The target was a BrnT family toxin with this sequence: MIKLIIKRIIWLEEFIEKIYLKHNVKQKEVYEILFGNTLYRFVEKGHRKNENIFVGLGKTPNERYLIVFFVYKKDGSVLVISARDMTKKEKKHYDNEK

The starting binder was an antibody Fv: VH: QVQLVQSGGGVVQPRRSLRLSCAASGFTIINFHMHWVRQAPGKGLEWVAVIKDGSGKKYYADSVKGRFTVSRDNSKNTLYLQMNSLRAEDTSVYYCARMSLFDIEHLELAERFDTWGQGTLVTVSS VL: QPVLTQPPSASGSPGQRVTISCSGSSSNIGSNDVNWYQQLPGTAPKLLIYSNNRRASGVPDRFSGSKSGTSASLAISGLQSEDEAVYYCAALDDSRPGAVVFGGGTKLTVL

Structure prediction before any mutation:
């Protein structure tokens, strides 16, 4: 598995509101995913040096399947771009890999 | 610029061994599923093997299980296919291929071969 | 034997529209997205269509894809001589962990 050392989450207010209103995902649930037993996947290089885009797939303690899109920075900081429930295809992907 | 450059092919006798190499540049191979796909002369594409991102879990086509081993050297950013107990039916052009997993433009899972090596001919003849 | 079924050949005249079919099962096309690869003579395959109907970067909009049930279709409008190639459909297959299954390829001839 790809291993990431995540030290902190940086939140932009715009994304907090979007994730909650559009996807009914709370910041607490994002923390549960990113600091839990999470499947990380590389997506693409970021535009800035030492920044790459990843997804984190995981289950919350309440068995909610979430996917989190984030920028991973060299210092271990994470900027969350989006978070939502997994689709059926993504659950299948996650279950087959875990 | 993402590129896969292959080497290690040739003519070998049945039951012998050969190792193919696939050197990656412009990306880090541990971040992707890396596959081998082969094409017998005048035939279609046949999937051979995968080593998955991160954990490196490996899967093989039934036709090569127990004889072929996919591996990678992360320090050299290179994918390998070790082919043992070679048979005439293994004669093919062998391609390495990078599988991208997500489409960032649409924020969705989108597994597809977005980069292929140039191909390496392996001929197994008695 | 290829897991997905394609016609072995197709043809059309310049400017015409051609379609290439691809038939699978519930474990592959029925449950997974279809990708299409173009293989020009003497070259490696190249991604043409992914996620059923999305064009890869640099692919002209005269190429389009669709999927219905366990079948998929590649359409090429405004056919040009450089479209002469072998076209492969592909999908993941839930019954074959890790595997990508391919069609047998369709050789397109431009008349």
């Amino acid at each position: 598995m790809i291993k990431l050392i995540i030290k902190r989450i940086i939140w932009l207010e715009e994304f907090i509101e979007k994730i909650y209103l559009k996807h009914n995902v709370k910041q607490k649930e994002v923390y549960e995913i990113l600091f839990g037993n999470t499947l990380y996947r590389f997506v693409e290089k970021g535009h800035r040096k030492n920044e790459n885009i990843f997804v984190g797939l995981g289950k919350t303690p309440n068995e909610r399947y979430l996917i989190v899109f984030f920028v991973y920075k060299k210092d271990g900081s994470v900027l969350v771009i989006s978070a939502r429930d997994m689709t059926k295809k993504e659950k299948k992907h996650y279950d087959n890999e875990k | 610029q993402v590129q896969l450059v292959q080497s290690g092919g040739g003519v070998v006798q049945p039951r012998r061994s050969l190792r193919l190499s696939c050197a990656a540049s412009g990306f880090t191979i541990i971040n992707f599923h890396m596959h081998w796909v082969r094409q017998a002369p005048g035939k279609g594409l046949e999937w051979v093997a995968v080593i998955k991102d991160g954990s490196g879990k490996k899967y093989y086509a039934d036709s090569v299980k127990g004889r072929f081993t996919v591996s990678r050297d992360n320090s050299k950013n290179t994918l390998y296919l070790q082919m043992n107990s070679l048979r005439a039916e293994d004669t093919s052009v062998y391609y390495c291929a990078r599988m991208s997993l997500f489409d960032i433009e649409h924020l969705e899972l989108a597994e597809r071969f977005d980069t292929w090596g140039q191909g390496t001919l392996v001929t197994v003849s008695s | 034997q290829p897991v997905l079924t394609q016609p072995p050949s197709a043809s059309g005249s310049p400017g015409q529209r051609v379609t290439i079919s691809c038939s699978g099962s519930s474990s592959n096309i029925g449950s997974n997205d279809v990708n299409w690869y173009q293989q020009l003579p003497g070259t490696a395959p190249k991604l043409l269509i992914y996620s059923n109907n999305r064009r890869a970067s640099g692919v002209p909009d005269r190429f389009s894809g669709s999927k219905s049930g366990t079948s998929a279709s590649l359409a090429i409008s405004g056919l040009q001589s450089e479209d002469e190639a072998v076209y492969y459909c592909a999908a993941l297959d839930d019954s074959r962990p890790g595997a990508v299954v391919f069609g047998g390829g369709t050789k397109l001839t431009v008349l």

Heavy-chain residues carry the prefix H:, light-chain residues L:, and target residues none, with numbering sequential along each chain. All structures and binding effects described here were computed, not measured.

The site combined a β-sheet face, bearing R41 and hydrophobic residues such as V43, V55 and F69, with a helical stretch bearing K89, E90, K92, H93 and E97. In the starting design, CDR-H3 spanned both. CDR-H1 lay against F42, CDR-H2 reached R41, E97 and the target's N-terminus, and the light chain met K89 and K92. This design served as the first running best.

Round 1 made the mutation H:G54N in CDR-H2, and computed binding went up. The glycine had only grazed M1 and I2, whereas asparagine rested against both and formed a backbone-to-backbone hydrogen bond with M1. H:F102 also picked up F69. Adding a side chain probably helped the loop hold the target's N-terminus. The mutation was kept.

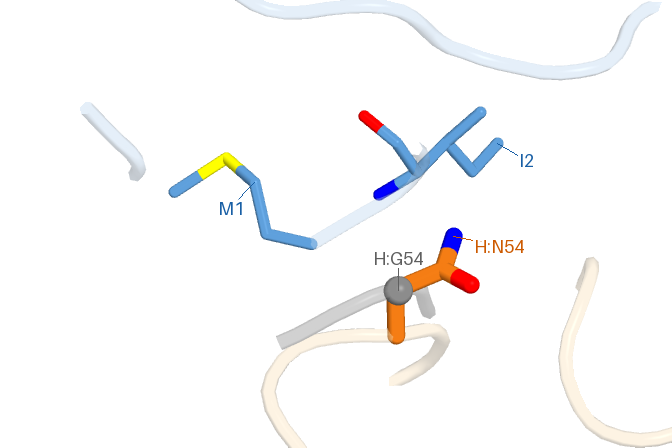
H:G54N beside M1 and I2, with the old side chain in gray, the new one in orange and target residues in blue. These views use one predicted model apiece and draw its polar contacts as dashes; the text counts only contacts that most of the models share.

Round 2 tried H:F102Y in CDR-H3, which was predicted to be very harmful and was dropped. Like phenylalanine, tyrosine touched R41, V43 and V55, but it traded F69 for I67, and H:L109 lost its backbone hydrogen bond to E90. A hydroxyl is costly to bury without a partner, which may explain its poor fit on this largely hydrophobic surface.

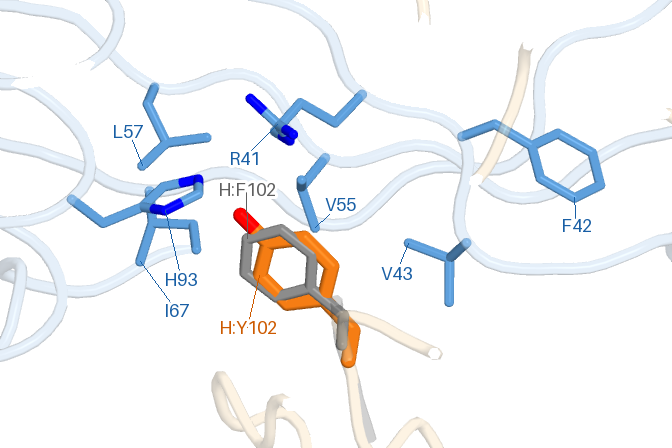
H:F102Y among R41, V43, V55, L57 and I67.

In round 3, H:L107I/H:L109F sent computed binding far down, and the pair was discarded. In CDR-H3, H:L107 had lain against F69 with a backbone hydrogen bond to R84, while H:L109 had sat on K89, E90 and H93. The mutant could not be placed reliably on the target, so there were no new contacts to explain the loss or assign it to either mutation.

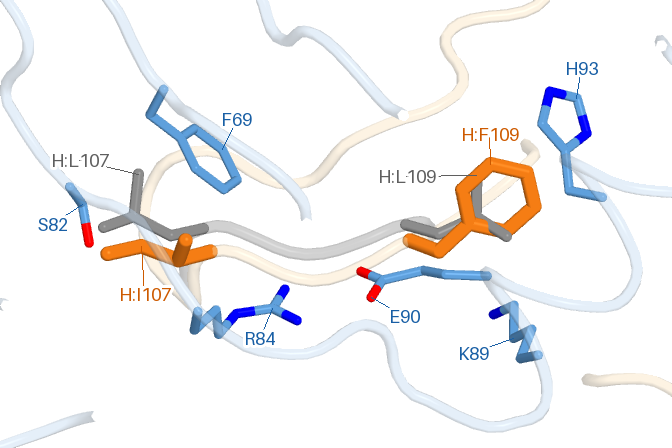
H:L107I/H:L109F with F69, R84, K89, E90 and H93.

Round 4 combined H:S55M/L:N32E, and computed binding went down, so neither was kept. Methionine made fuller contact with M1 than serine had, and in CDR-L1 a hydrogen bond to K92 became a salt bridge. Both look like gains, so the contacts do not explain the result. In general, though, an exposed salt bridge may not repay the cost of stripping water from its charges.

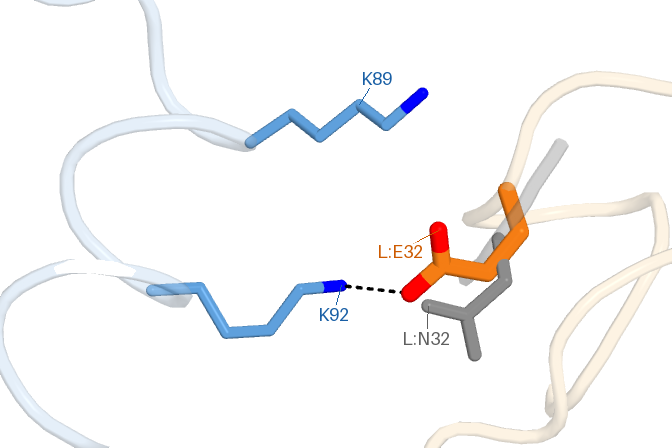
L:N32E near K89 and K92.

Round 5 tested H:E111L, which was predicted to be harmless but no improvement. This CDR-H3 glutamate had just brushed H93, and leucine found no lasting contact, so little changed at the interface. The running best stood.

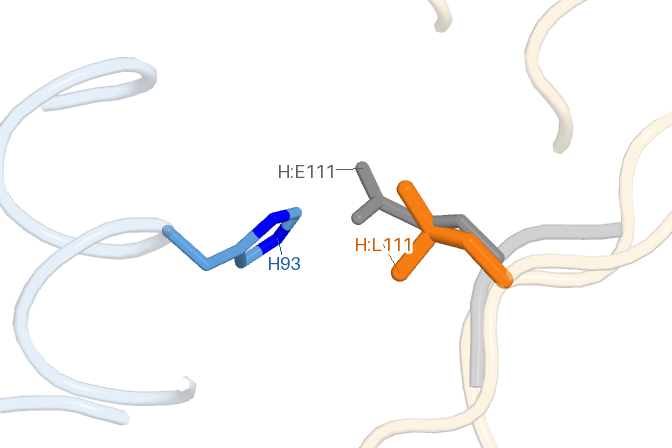
H:E111L near H93.

Round 6 made H:L109F alone, and computed binding went down steeply. The ring still touched E90 and H93, but packing against K89 and the backbone hydrogen bond to E90 were lost. Elsewhere H:N54 left I2, while H:L101 gained R41. A bulky, flat ring apparently fitted the helix less well than leucine, which was retained. This mutation could have been enough to cause the loss in round 3, leaving the effect of H:L107I unknown.

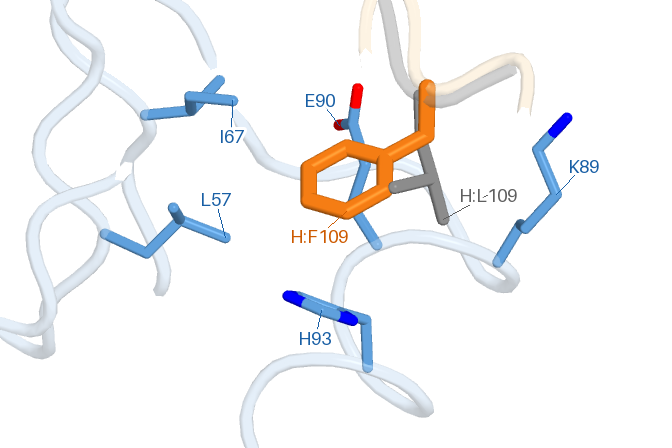
H:L109F with K89, E90 and H93.

Round 7 introduced H:D53Y/L:N32Y, a pair predicted to be very harmful and not adopted. H:D53 gave up its salt bridge to R41, although the tyrosine touched I2 and R41 and hydrogen-bonded to the Y40 backbone. The light-chain tyrosine leaned on K92, and the hydrogen bonds from L:N32 and L:S31 to that lysine disappeared. Aromatic bulk seemed a poor exchange for these polar contacts, but neither mutation was tested alone.

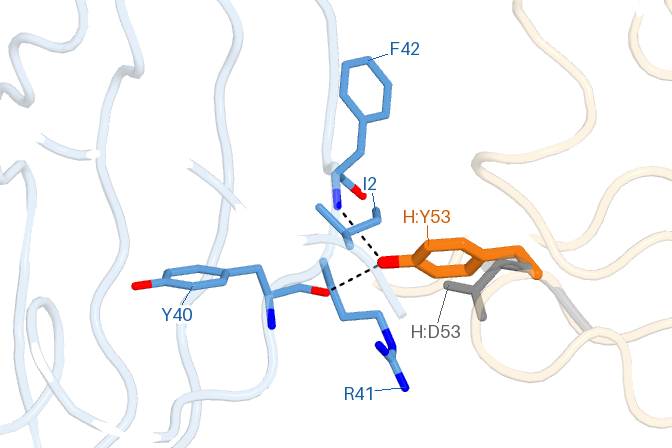
H:D53Y with I2, Y40, R41 and F42.

With L:S31G in round 8, computed binding stayed about level. Glycine preserved the hydrogen bond to K92, which ran through the backbone and needed no serine side chain. H:N54 gained a hydrogen bond to the I2 backbone, to no evident benefit. The serine stayed.

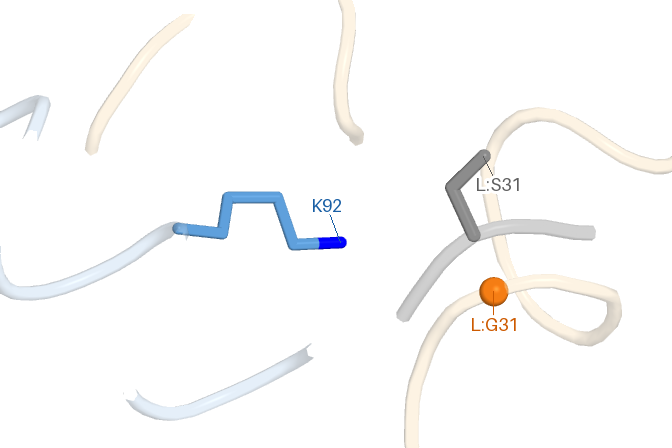
L:S31G beside K92.

Round 9 paired H:K52A/H:L101D, and computed binding went down. Alanine removed the salt bridge to E97. Aspartate, replacing a leucine that had skimmed R41, formed a salt bridge with it and touched H93, but also sat near the negative E97. H:H33 and H:F102 gained contacts, while H:I104 lost V43. Removing a positive charge and adding a negative one near E97 plausibly outweighed the gains. Both mutations were dropped.

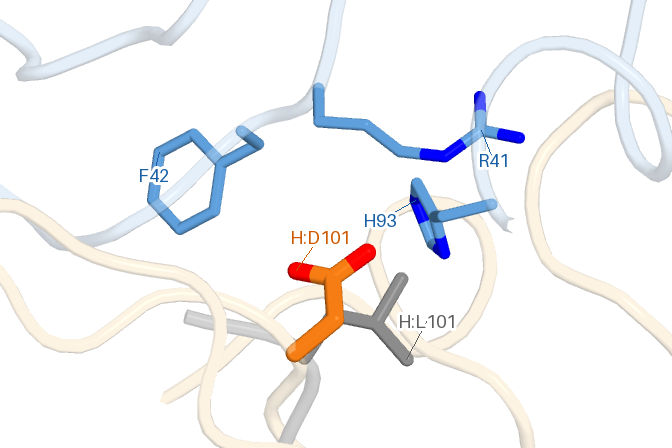
H:L101D with R41, F42 and H93.

In round 10, H:N31Y/L:N32D was predicted to be harmful and was set aside. The CDR-H1 tyrosine extended the contact with F42 to I2 and F54, and aspartate turned the hydrogen bond to K92 into a salt bridge. These contacts offer no clear cause. As in round 4, an acid replacing L:N32 accompanied a loss, but again it came with another mutation.

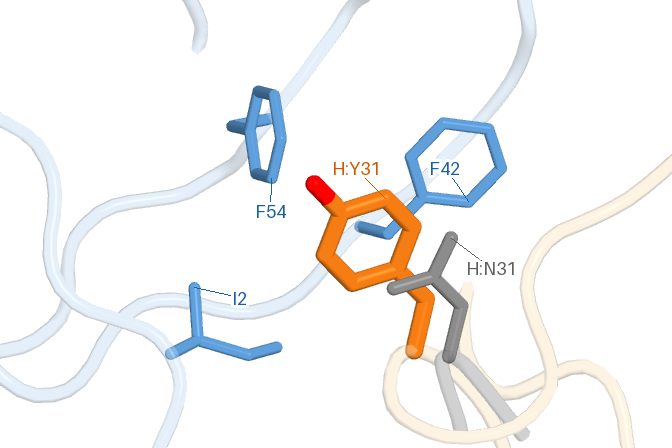
H:N31Y with I2, F42 and F54.

Round 11 made H:H33Y in CDR-H1, and computed binding went up. Histidine had hardly reached R41 and E97, whereas the longer tyrosine hydrogen-bonded to E97. This hydroxyl had a polar partner within reach, a likely reason why tyrosine suited this position better than it had H:F102. The mutation joined the running best.

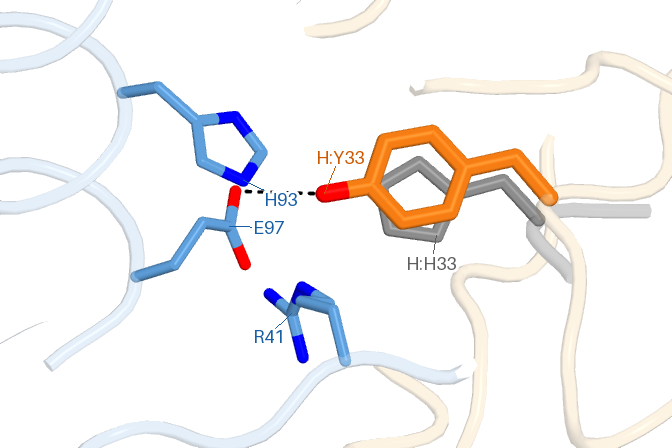
H:H33Y with R41, H93 and E97.

Round 12 tried H:E111I/L:R54Y, which was predicted to be helpful, and both were carried forward. The glutamate had grazed K89 and H93, and isoleucine grazed only H93. The CDR-L2 position had no stable target contact before or after. Elsewhere H:F102 gained L57 and I67, and H:L101 gained R41. Meanwhile H:I104 lost V43, H:L109 its backbone hydrogen bond to K89, and L:D94 its packing against K92. The benefit may have been indirect, through a resettling of CDR-H3, and cannot be credited to either mutation alone.

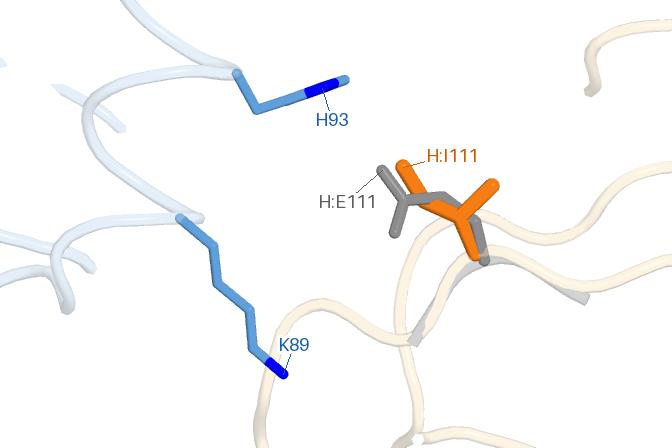
H:E111I near K89 and H93.

L:S31D, in round 13, left computed binding essentially unchanged and was not kept. Aspartate made the same backbone hydrogen bond to K92 as serine and added no salt bridge, again suggesting that the main chain did the work here.

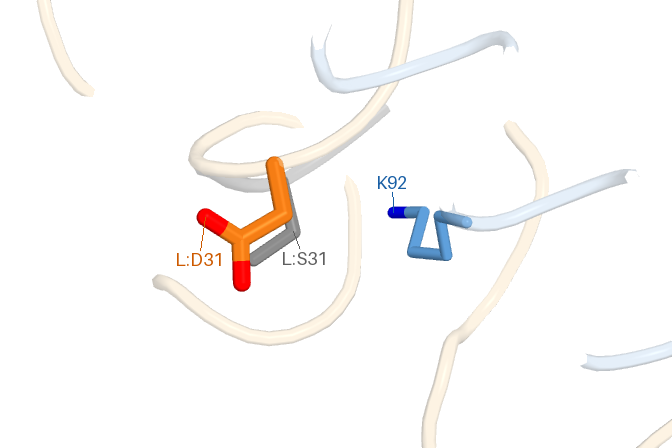
L:S31D beside K92.

Round 14 tested H:I104T in CDR-H3, which was predicted to be harmless, without a clear gain. Threonine kept the contacts with E44 and I53, touched V43 and hydrogen-bonded to E44. The new polar contact may have roughly offset the smaller hydrophobic surface. Isoleucine remained.

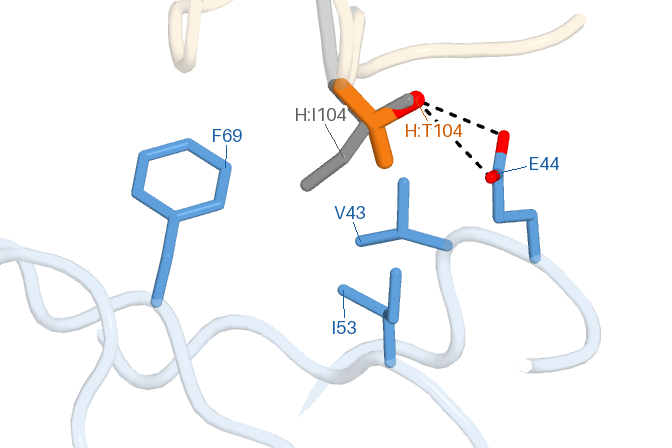
H:I104T with V43, E44, I53 and F69.

Round 15 combined H:L109K/L:S31Y, and computed binding went down sharply. Lysine held on to E90 and H93 but no longer packed against K89, and H:L101 lost R41. Tyrosine lay against K92 without serine's backbone hydrogen bond. Either a positive charge near K89 or the lost bond could have been responsible, and the pair was rejected.

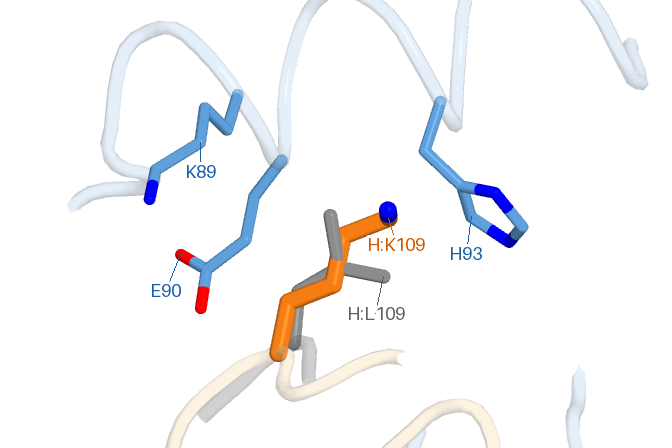
H:L109K with K89, E90 and H93.

In round 16, H:G26Y/H:N54F made little difference to computed binding and was not adopted. The CDR-H1 tyrosine, like the glycine before it, only brushed K45. Phenylalanine covered M1 and I2 as asparagine had, suggesting that quite different side chains could supply this contact.

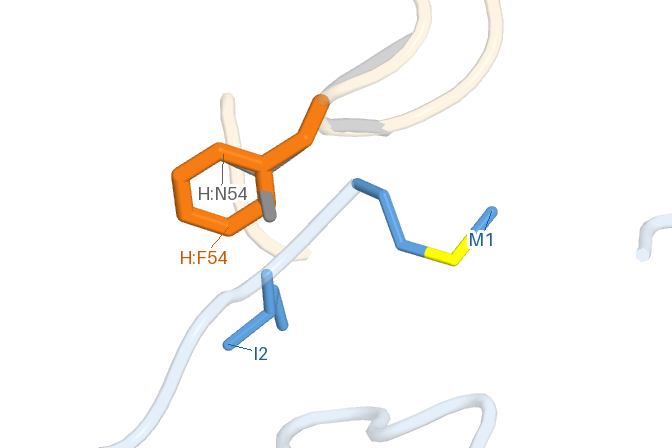
H:N54F beside M1 and I2.

The best design overall came from round 12 and carried H:H33Y/H:G54N/H:E111I/L:R54Y. Its computed binding was far above that of the start, and its interface was modelled with confidence.

Its sequence was: VH: QVQLVQSGGGVVQPRRSLRLSCAASGFTIINFYMHWVRQAPGKGLEWVAVIKDNSGKKYYADSVKGRFTVSRDNSKNTLYLQMNSLRAEDTSVYYCARMSLFDIEHLELAIRFDTWGQGTLVTVSS VL: QPVLTQPPSASGSPGQRVTISCSGSSSNIGSNDVNWYQQLPGTAPKLLIYSNNYRASGVPDRFSGSKSGTSASLAISGLQSEDEAVYYCAALDDSRPGAVVFGGGTKLTVL

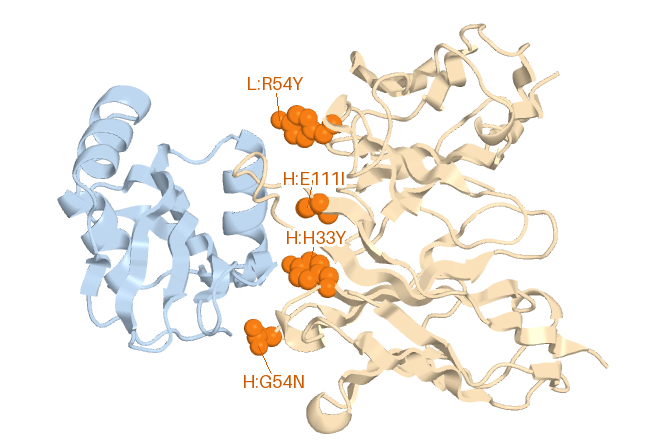
The final complex, with the target in pale blue, the binder in pale orange and side chains that differ from the start as orange spheres.

Against this target, the predictions favored a hydrophobic CDR-H3 center: phenylalanine at H:102 on the sheet, leucine at H:109 on the helix, and the retained H:L107 against F69 and I81. Around it they favored matched polar partners, with H:Y33 hydrogen-bonding to R41 and E97, H:D53 paired with R41, and H:K52 with E97. On the light chain, L:D33 met K89, while L:D94, the neutral L:N32 and the backbone of L:S31 held K92. A side chain at H:54 covering M1 and I2 was preferred to glycine, and the peripheral pair H:I111 and L:Y54 was predicted to help. H:104 accepted isoleucine or threonine, and L:31 accepted small residues.

The predictions argued most directly against tyrosine at H:102 and phenylalanine at H:109. On the weaker evidence of paired mutations, they also disfavored lysine at H:109, removing the CDR-H2 salt bridges, adding an acid near E97, tyrosine at L:31, and an acid or tyrosine at L:32.